The target, a DUF2190 family protein from a Chloroflexota bacterium (the sequence may be one domain of it), poses a mixed chemical problem. Its site joins a greasy patch on β-strands to loops rich in threonine, with an acidic and a basic side chain close by. A binder must cover the hydrophobic surface without stranding polar groups or mismatching charges. Structures and outcomes here are all computed, not measured, and any predicted effect on binding may prove mistaken.

Target sequence: MAALSGQKTVTTAGTAEALGSVNVQGPLMVKALTTNTGLAYIGNDGAGDVASTNGLPLLAGDVVVFDWVGNLASIMVDVAVDGEGVAWIVLDL

Starting antibody, heavy-chain and light-chain variable domains: VH: EVQLVQSGGGLVKPGGSLRLSCAASGITLSDIATSWVRQAPGKGLEWVSVIYAGGNTYYADSVKGRFTISRDNSKNTLYLQMNSLRAEDTAVYYCARPPDDYDFLDALAYWGQGTLVTVSS VL: DIQMTQSPSSLSASVGDRVTITCRASQSVYILLNWYQQKPGKAPKLLIYAASTLQSGVPSRFSGSGSETEFTLTISSLHPDDFATYYCQQNLDGSPWTFGQGTKVEIK

Predicted starting complex, target first:
């Protein structure tokens, strides 16, 4: 199986970045990187206009599952520590 | 070649303490998540705890407050400190780590040899 | 907690048989389901992760399928080396991760 997955790091803490530009069209898991020392923040820009700074906080190993994501650009990521981030994987084959 | 070599098991009375060790070679534990899983004699597998590379930890409810997972990066060794031990903690304890691909999925690809802990009066 | 229920609890089979083991989750785990093989006195061995991805070094006679709440491990043609206990495990929530109760495959 070739699962669609990737990683996203945020260069400057406090400046949210889109998770990516890939079309998913399905359920998605986002997980804070194992190497994070601070919080990652996740928001769904396309579903509820959640600001990235008010997003769901994740410590290393924490996950959030989105039941459906069209394009990764609809999800915003921020971090407490420069260069930290999240991994993501499409959950439906 | 990756090896996880465990030590520190034994017989202990209820209420006692024990520290398990899992020494790694061929991989740097500070780069990955590592877990403890236990198996009571004749029973199935039960996940116990995980420590992530960045230091964040999680515990099964059955051990929370009594067990502490930790890692010594200079010795490349994972530990499980077990306090207030009970008869139901009797098990073979395994350390385990994820596969090289998709390591963030937390599948347990590589396992130590197991260490028996017996909690008995 | 997400409960994982395997069926059957045990089975007897002959070399060359096709063997199917089922795992049911109490709620959707999407594809986050792993399968392990364990022989007496040995540590578990990862066979399948993410429902259908074969771990490196595992023979292709092992395959996994399913999603959501229903998952199947299949051994297409049983070998003498395959007599063992098999466990499914979900890891959707991160913690706690839960295992099925196991399925013992015995020679007959």
């Amino acid at each position: 199986m070739a699962a669609l997955s990737g990683q996203k790091t945020v260069t400057t803490a406090g400046t949210a970045e889109a998770l990516g530009s890939v079309n998913v069209q399905g359920p998605l898991m986002v997980k804070a990187l194992t190497t994070n020392t601070g919080l990652a923040y996740i928001g769904n820009d396309g579903a509820g206009d959640v600001a990235s700074t008010n997003g769901l906080p994740l410590l290393a190993g924490d996950v959030v599952v989105f039941d459906w994501v069209g394009n990764l650009a609809s999800i915003m990521v921020d971090v407490a520590v420069d260069g930290e981030g999240v991994a993501w994987i499409v959950l439906d084959l | 070649e990756v090896q996880l070599v465990q030590s520190g098991g034994g017989l202990v009375k209820p209420g006692g303490s024990l520290r398990l060790s899992c020494a790694a070679s061929g991989i740097t534990l500070s780069d990955i998540a590592t877990s403890w899983v236990r198996q009571a004699p004749g029973k199935g597998l039960e996940w116990v705890s995980v420590i992530y590379a960045g230091g964040n930890t999680y515990y099964a409810d059955s051990v929370k407050g009594r067990f502490t997972i930790s890692r010594d990066n200079s010795k490349n060794t994972l530990y499980l400190q077990m306090n207030s031990l009970r008869a139901e903690d009797t098990a073979v304890y395994y350390c385990a780590r994820p596969p090289d691909d998709y390591d963030f999925l937390d599948a347990l690809a590589y396992w130590g040899q197991g260490t028996l802990v017996t909690v008995s009066s | 907690d997400i409960q994982m229920t395997q069926s059957p609890s045990s089975l007897s089979a002959s070399v060359g048989d096709r063997v199917t083991i089922t795992c049911r989750a109490s709620q959707s785990v999407y594809i986050l389901l792993n399968w392990y093989q364990q022989k007496p006195g040995k540590a578990p061995k990862l066979l399948i992760y993410a429902a259908s991805t074969l771990q490196s070094g595992v023979p292709s006679r092992f395959s996994g399928s399913g999603s959501e709440t229903e998952f199947t491990l299949t051994i297409s043609s049983l070998h003498p080396d395959d007599f063992a206990t098999y466990y499914c495990q979900q890891n959707l929530d991160g913690s706690p991760w839960t295992f099925g109760q196991g399925t013992k495959v015995e020679i007959k």

Numbering is sequential along each chain. In the starting model, heavy-chain CDR-H2 ran along the target's Thr34 and its Leu59 to Asp62 stretch. In CDR-H3, heavy-chain Phe104 covered the target's Met29, Ala87 and Ile89, while heavy-chain Asp106 formed a salt bridge with the target's Lys31. Light-chain CDR-L1 lay over the target's Met29, Val65 and Leu91.

The first variant combined heavy-chain Ala33Gly/Tyr58His with light-chain Ser52Leu, and predicted affinity fell. In the parent sequence, heavy-chain Tyr58 in CDR-H2 hydrogen-bonded to the target's Asp62, Ala33 in CDR-H1 only grazed Thr34, and light-chain Ser52 in CDR-L2 made no lasting contact. The variant gave no dependable pose, so the loss cannot be assigned to any one mutation. The parent was kept.

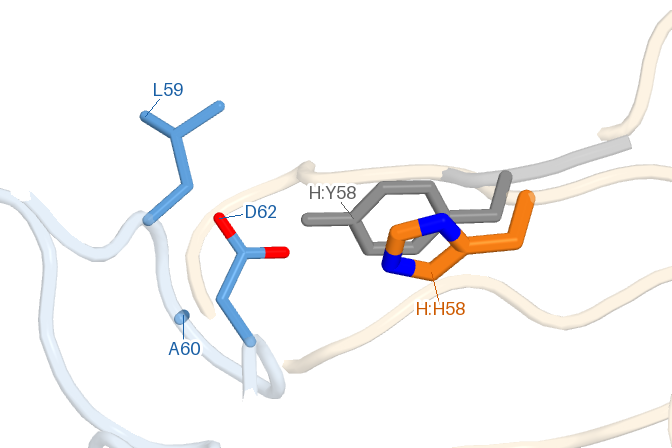
Heavy-chain Tyr58His near the target's Leu59, Ala60 and Asp62, with the old side chain gray, the new one orange and target residues blue. In every panel, a dashed line is a polar contact in that particular model; a bond that most other predictions lack is treated as absent in the text.

Next came light-chain Tyr30Arg, in CDR-L1, which was disfavored by the calculation. Tyr30 had rested on the target's Val65 and Leu91 and hydrogen-bonded to its Asp67. No reliable pose was obtained for the variant, but a charged arginine probably suited the greasy part of this pocket less well than an aromatic ring. The parent sequence stayed unchanged.

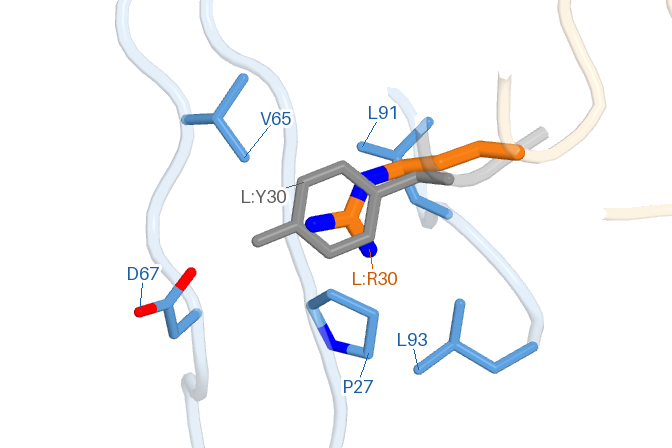
Light-chain Tyr30Arg beside the target's Pro27, Val65, Asp67, Leu91 and Leu93.

Heavy-chain Asn56Arg, in CDR-H2, was another predicted loss. The asparagine side chain had touched the target's Leu59 and hydrogen-bonded to the backbone of Ala60. Arginine is longer and charged, and may not have fitted where the smaller, neutral amide did, though the variant's own contacts could not be modelled with confidence. It was not carried forward.

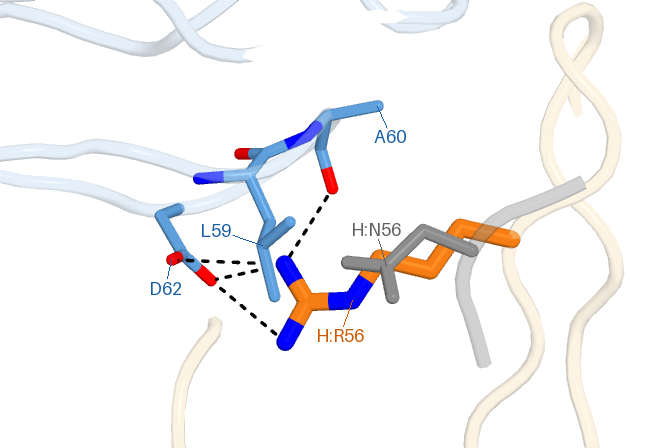
Heavy-chain Asn56Arg near the target's Leu59, Ala60 and Asp62.

With heavy-chain Ala53Ile, also in CDR-H2, predicted affinity fell again. Ala53 sat tightly against the target's Thr34 and Thr35, and its backbone hydrogen-bonded to Thr34. The new pose was unreliable; a plausible reason for the loss is that the bulkier, branched isoleucine crowded this close contact. The parent sequence remained as it was.

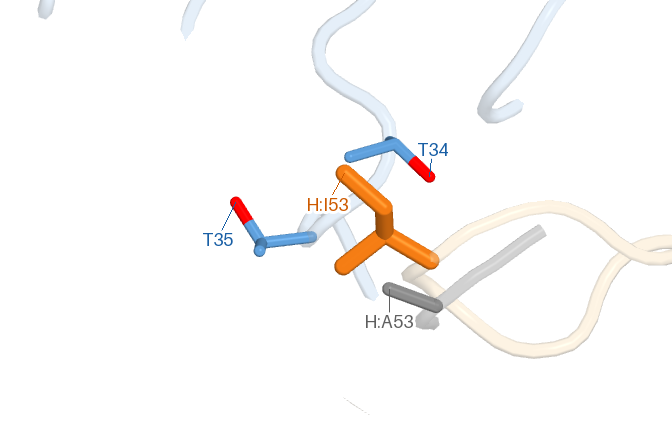
Heavy-chain Ala53Ile by the target's Thr34 and Thr35, with the variant laid onto the parent's pose.

The light-chain Gly94Arg variant, changed in CDR-L3, was strongly favored by the calculation and became the new parent sequence. Gly94 had made no lasting contact. Arg94 formed a salt bridge with the target's Asp62, and its side chain hydrogen-bonded to the backbone of Gly61. Light-chain Leu92 also came to rest on Val63. Heavy-chain Asn56 lost its contacts with Leu59 and Ala60, and heavy-chain Tyr58 its hydrogen bond to Asp62. As this was a single mutation, the large gain belongs to it, and pairing opposite charges probably outweighed those losses.

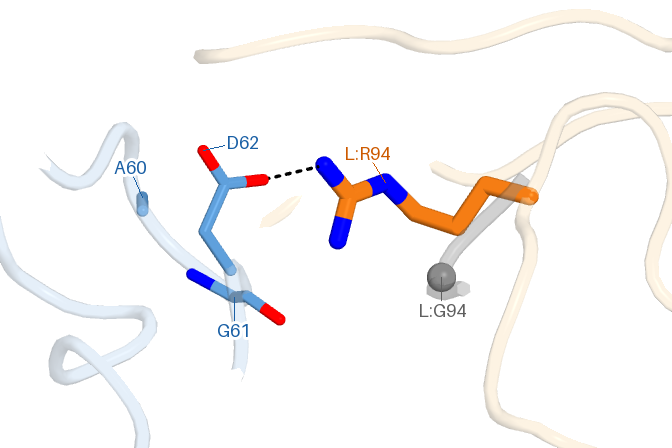
Light-chain Gly94Arg facing the target's Ala60, Gly61 and Asp62, with the old binder laid onto the new pose.

Heavy-chain Tyr102Pro, in CDR-H3, brought a large predicted loss. The tyrosine side chain had hydrogen-bonded to the backbone of the target's Ala3; proline, with no polar side-chain group, made no lasting contact. The whole pose shifted. Heavy-chain Asn56 regained its contacts with Leu59 and Ala60, but light-chain Leu92 left Val63. The lost hydrogen bond may have contributed, though the shift blurs cause and effect. The Gly94Arg parent was retained.

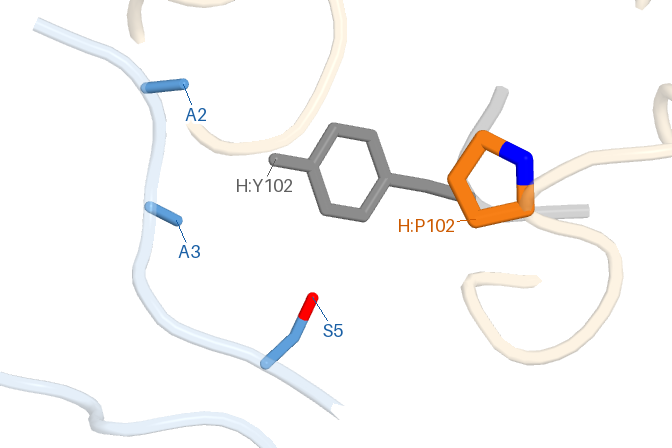
Heavy-chain Tyr102Pro near the target's Ala2, Ala3 and Ser5.

A variant joining heavy-chain Ala33Pro/Ala53Pro with light-chain Leu32Met was a predicted gain, and all three mutations entered the parent sequence. Pro33 in CDR-H1 now touched the target's Thr34, and Pro53 in CDR-H2 lay against Thr34 and Thr35, although the backbone hydrogen bond at position 53 was gone. Met32 in CDR-L1 kept its predecessor's contact with Met29. The pose also moved, bringing heavy-chain Phe104 onto Met29, Lys31 and Trp88. The compact proline rings may have suited the threonine loop, but the three mutations were never separated.

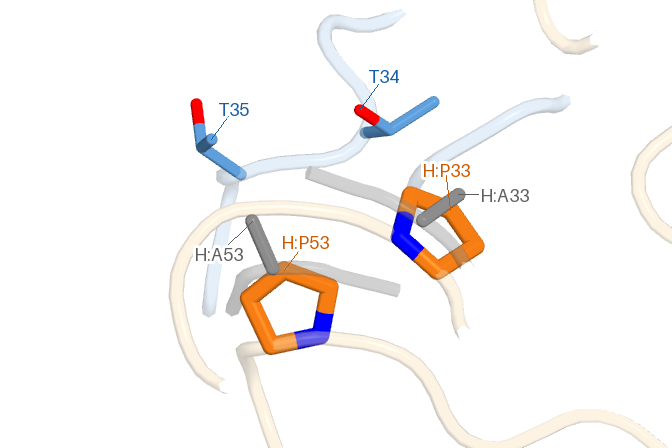
Heavy-chain Ala33Pro and Ala53Pro against the target's Thr34 and Thr35.

The variant with heavy-chain Asp103Arg/Phe104Ser and light-chain Leu92Val fared far worse by prediction. In the parent, Phe104 in CDR-H3 covered the target's Met29, Lys31, Ala87, Trp88 and Ile89. Its neighbor Asp103 hydrogen-bonded to Thr34, and Leu92 in CDR-L3 made only slight contacts. No trustworthy pose emerged. Swapping a large aromatic ring for a small polar serine is a likely contributor, but the shares of the three mutations remain unknown. The parent sequence was kept.

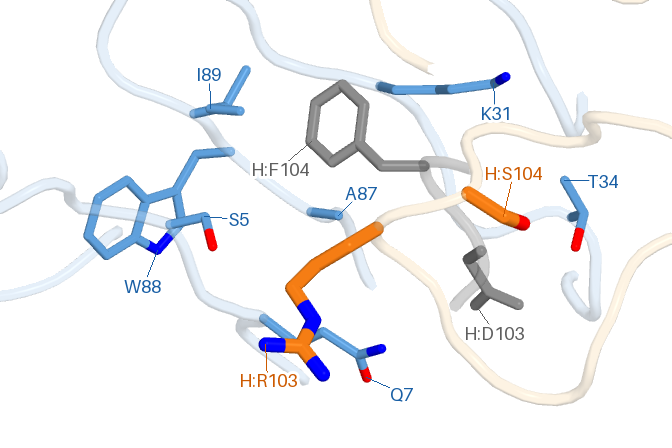
Heavy-chain Asp103Arg and Phe104Ser near the target's Ser5, Gln7, Lys31, Thr34, Ala87, Trp88 and Ile89, with the variant laid onto the parent's pose.

Heavy-chain Asp103Gln, tested alone, left predicted affinity about level. The hydrogen bond from Asp103 to the target's Thr34 gave way to contact between Gln103 and Gln7. Nearby, heavy-chain Asp106 touched Thr34, while light-chain Arg94 exchanged some contacts around Leu59 to Gly61. These gains and losses seem to have roughly cancelled. The mutation was not adopted.

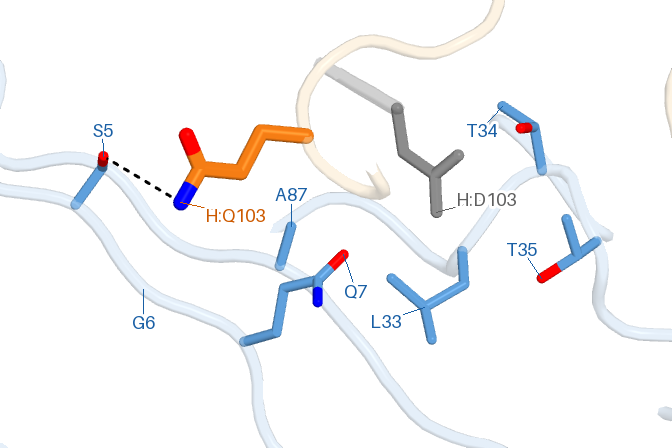
Heavy-chain Asp103Gln among the target's Ser5, Gly6, Gln7, Leu33, Thr34, Thr35 and Ala87.

Heavy-chain Tyr52Ser, in CDR-H2, was strongly disfavored by the calculation. Tyr52 had rested on the target's Thr34 and Ala60. The variant had no dependable pose, but serine is much too small to cover the same surface, which probably explains much of the loss. The parent sequence kept its tyrosine.

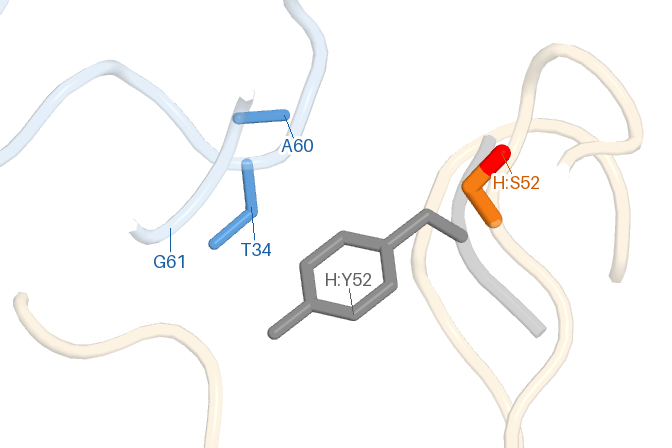
Heavy-chain Tyr52Ser near the target's Thr34, Ala60 and Gly61.

For heavy-chain Asp31His, in CDR-H1, the calculation showed essentially no change. Both the aspartate and the histidine only brushed the target's Thr35, so a side chain at this edge probably had little to influence. The parent sequence was left alone.

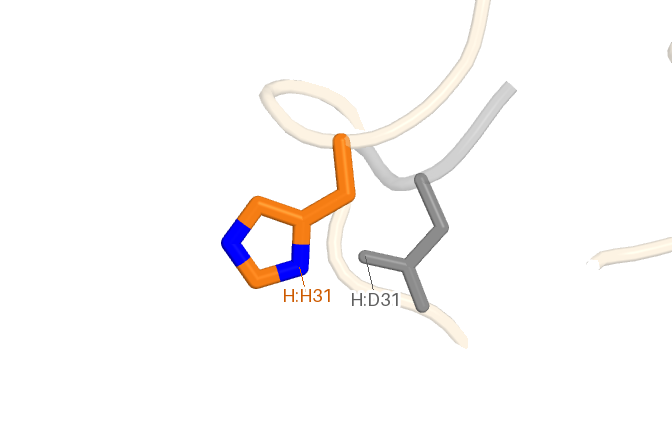
Heavy-chain Asp31His, with no target residue close enough to be drawn.

Heavy-chain Leu105Phe, in CDR-H3, gave a predicted gain and joined the parent sequence. Leu105 had made no lasting contact in that parent; Phe105 lay on the target's Ile89, where its larger aromatic surface plausibly helped. In CDR-H2, Tyr52 also reached Gly61, Gly54 regained a backbone hydrogen bond with Thr34, and the Asn56 side chain hydrogen-bonded to the backbone of Asn36.

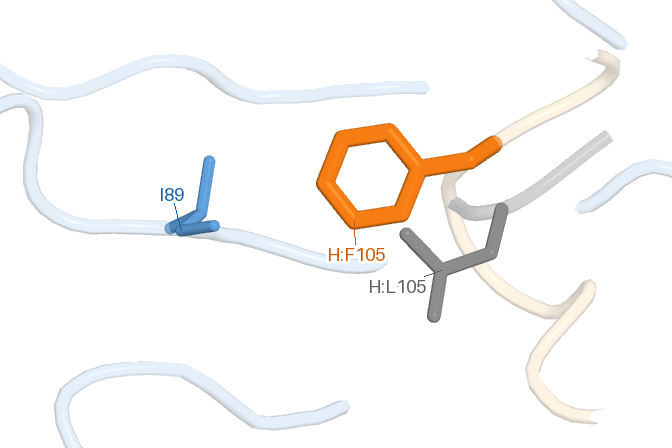
Heavy-chain Leu105Phe facing the target's Ile89.

Light-chain Tyr30Leu returned to the CDR-L1 position tested earlier, and predicted affinity fell. In this parent, Tyr30 touched the target's Met29, Val65, Leu91 and Leu93; Leu30 kept only Val65. Leucine is hydrophobic too, but it is smaller and lacks the ring, so it probably covered less of the patch. Tyrosine stayed.

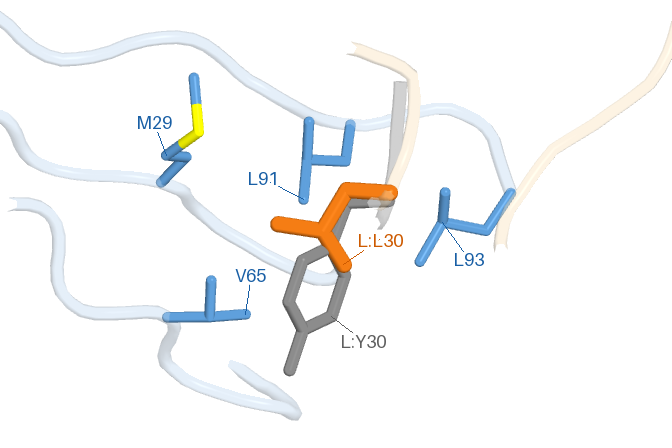
Light-chain Tyr30Leu by the target's Met29, Val65, Leu91 and Leu93.

Heavy-chain Gly54Ser/Pro99Gly/Tyr102Pro together produced no clear predicted change. Ser54 in CDR-H2 touched the target's Thr37 but lost the backbone hydrogen bond to Thr34. In CDR-H3, position 99 made no lasting contact before or after, and Pro102 only skimmed Gln7. Tyr102 no longer had a lasting contact to lose in this parent, which may be why proline cost less here than before, though the companion mutations could have masked an effect. None was carried forward.

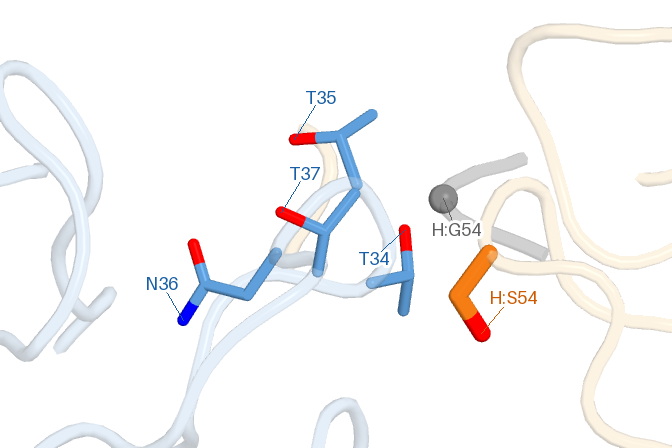
Heavy-chain Gly54Ser near the target's Thr34, Thr35, Asn36 and Thr37.

Light-chain Leu92Met, in CDR-L3, also came out level. Leu92 had lightly touched the target's Met29 and Val63, and Met92 rested on both more firmly. Exchanging one flexible hydrophobic side chain for another of similar size probably changed little overall. The parent sequence stood.

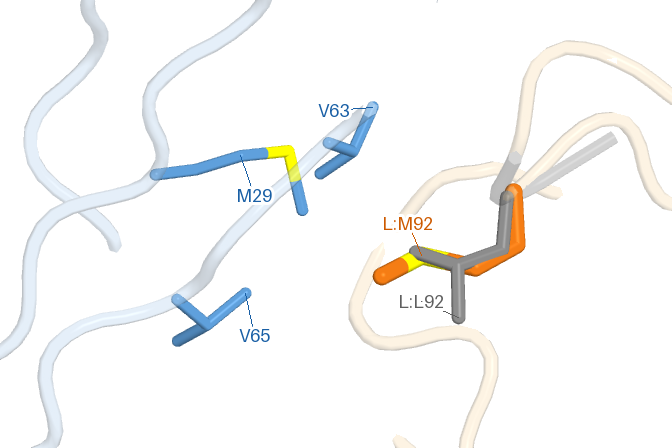
Light-chain Leu92Met near the target's Met29, Val63 and Val65.

The best design overall was therefore the parent carrying heavy-chain Ala33Pro/Ala53Pro/Leu105Phe and light-chain Leu32Met/Gly94Arg. Its predicted affinity was far above that of the starting antibody, and its modelled interface is held with moderate confidence.

Final antibody, heavy-chain and light-chain variable domains: VH: EVQLVQSGGGLVKPGGSLRLSCAASGITLSDIPTSWVRQAPGKGLEWVSVIYPGGNTYYADSVKGRFTISRDNSKNTLYLQMNSLRAEDTAVYYCARPPDDYDFFDALAYWGQGTLVTVSS VL: DIQMTQSPSSLSASVGDRVTITCRASQSVYIMLNWYQQKPGKAPKLLIYAASTLQSGVPSRFSGSGSETEFTLTISSLHPDDFATYYCQQNLDRSPWTFGQGTKVEIK

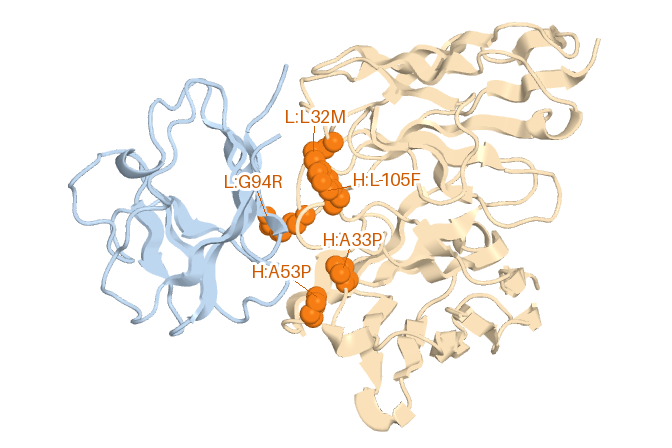
The whole final complex, with the target pale blue, the binder pale orange and the side chains that differ from the start shown as orange spheres.

For this target, the predictions favor a positive charge at light-chain position 94, where arginine meets the target's Asp62. This is the clearest single lesson, but it concerns place as much as charge, since arginine was disfavored at heavy-chain 56 and light-chain 30. Light-chain 30 is best kept as tyrosine, because both arginine and leucine lost ground there.

The hydrophobic strands call for broad aromatic cover. Phenylalanine at heavy-chain 105 was favored on its own over leucine. Phenylalanine at 104 has the widest modelled contact, although its replacement was tested only alongside other mutations. Heavy-chain Tyr52 should stay large, as serine there carried a heavy predicted cost.

Near the threonine loop, heavy-chain 53 needs a compact side chain. Isoleucine was disfavored, while proline appeared in a favored combination, so its own merit is unproven, as is that of Pro33 or light-chain Met32. A small neutral asparagine suits heavy-chain 56 better than arginine.

Heavy-chain 31 and 103 and light-chain 92 tolerated the single changes tried and offer less leverage. Heavy-chain 102 depends on context, so proline there deserves caution. Two features remain untested: the salt bridge between heavy-chain Asp106 and the target's Lys31, which looks worth keeping, and light-chain Asp93, which hydrogen-bonds to the backbone of Val63 but sits near the like-charged Asp62. More negative charge beside Asp62 is best avoided.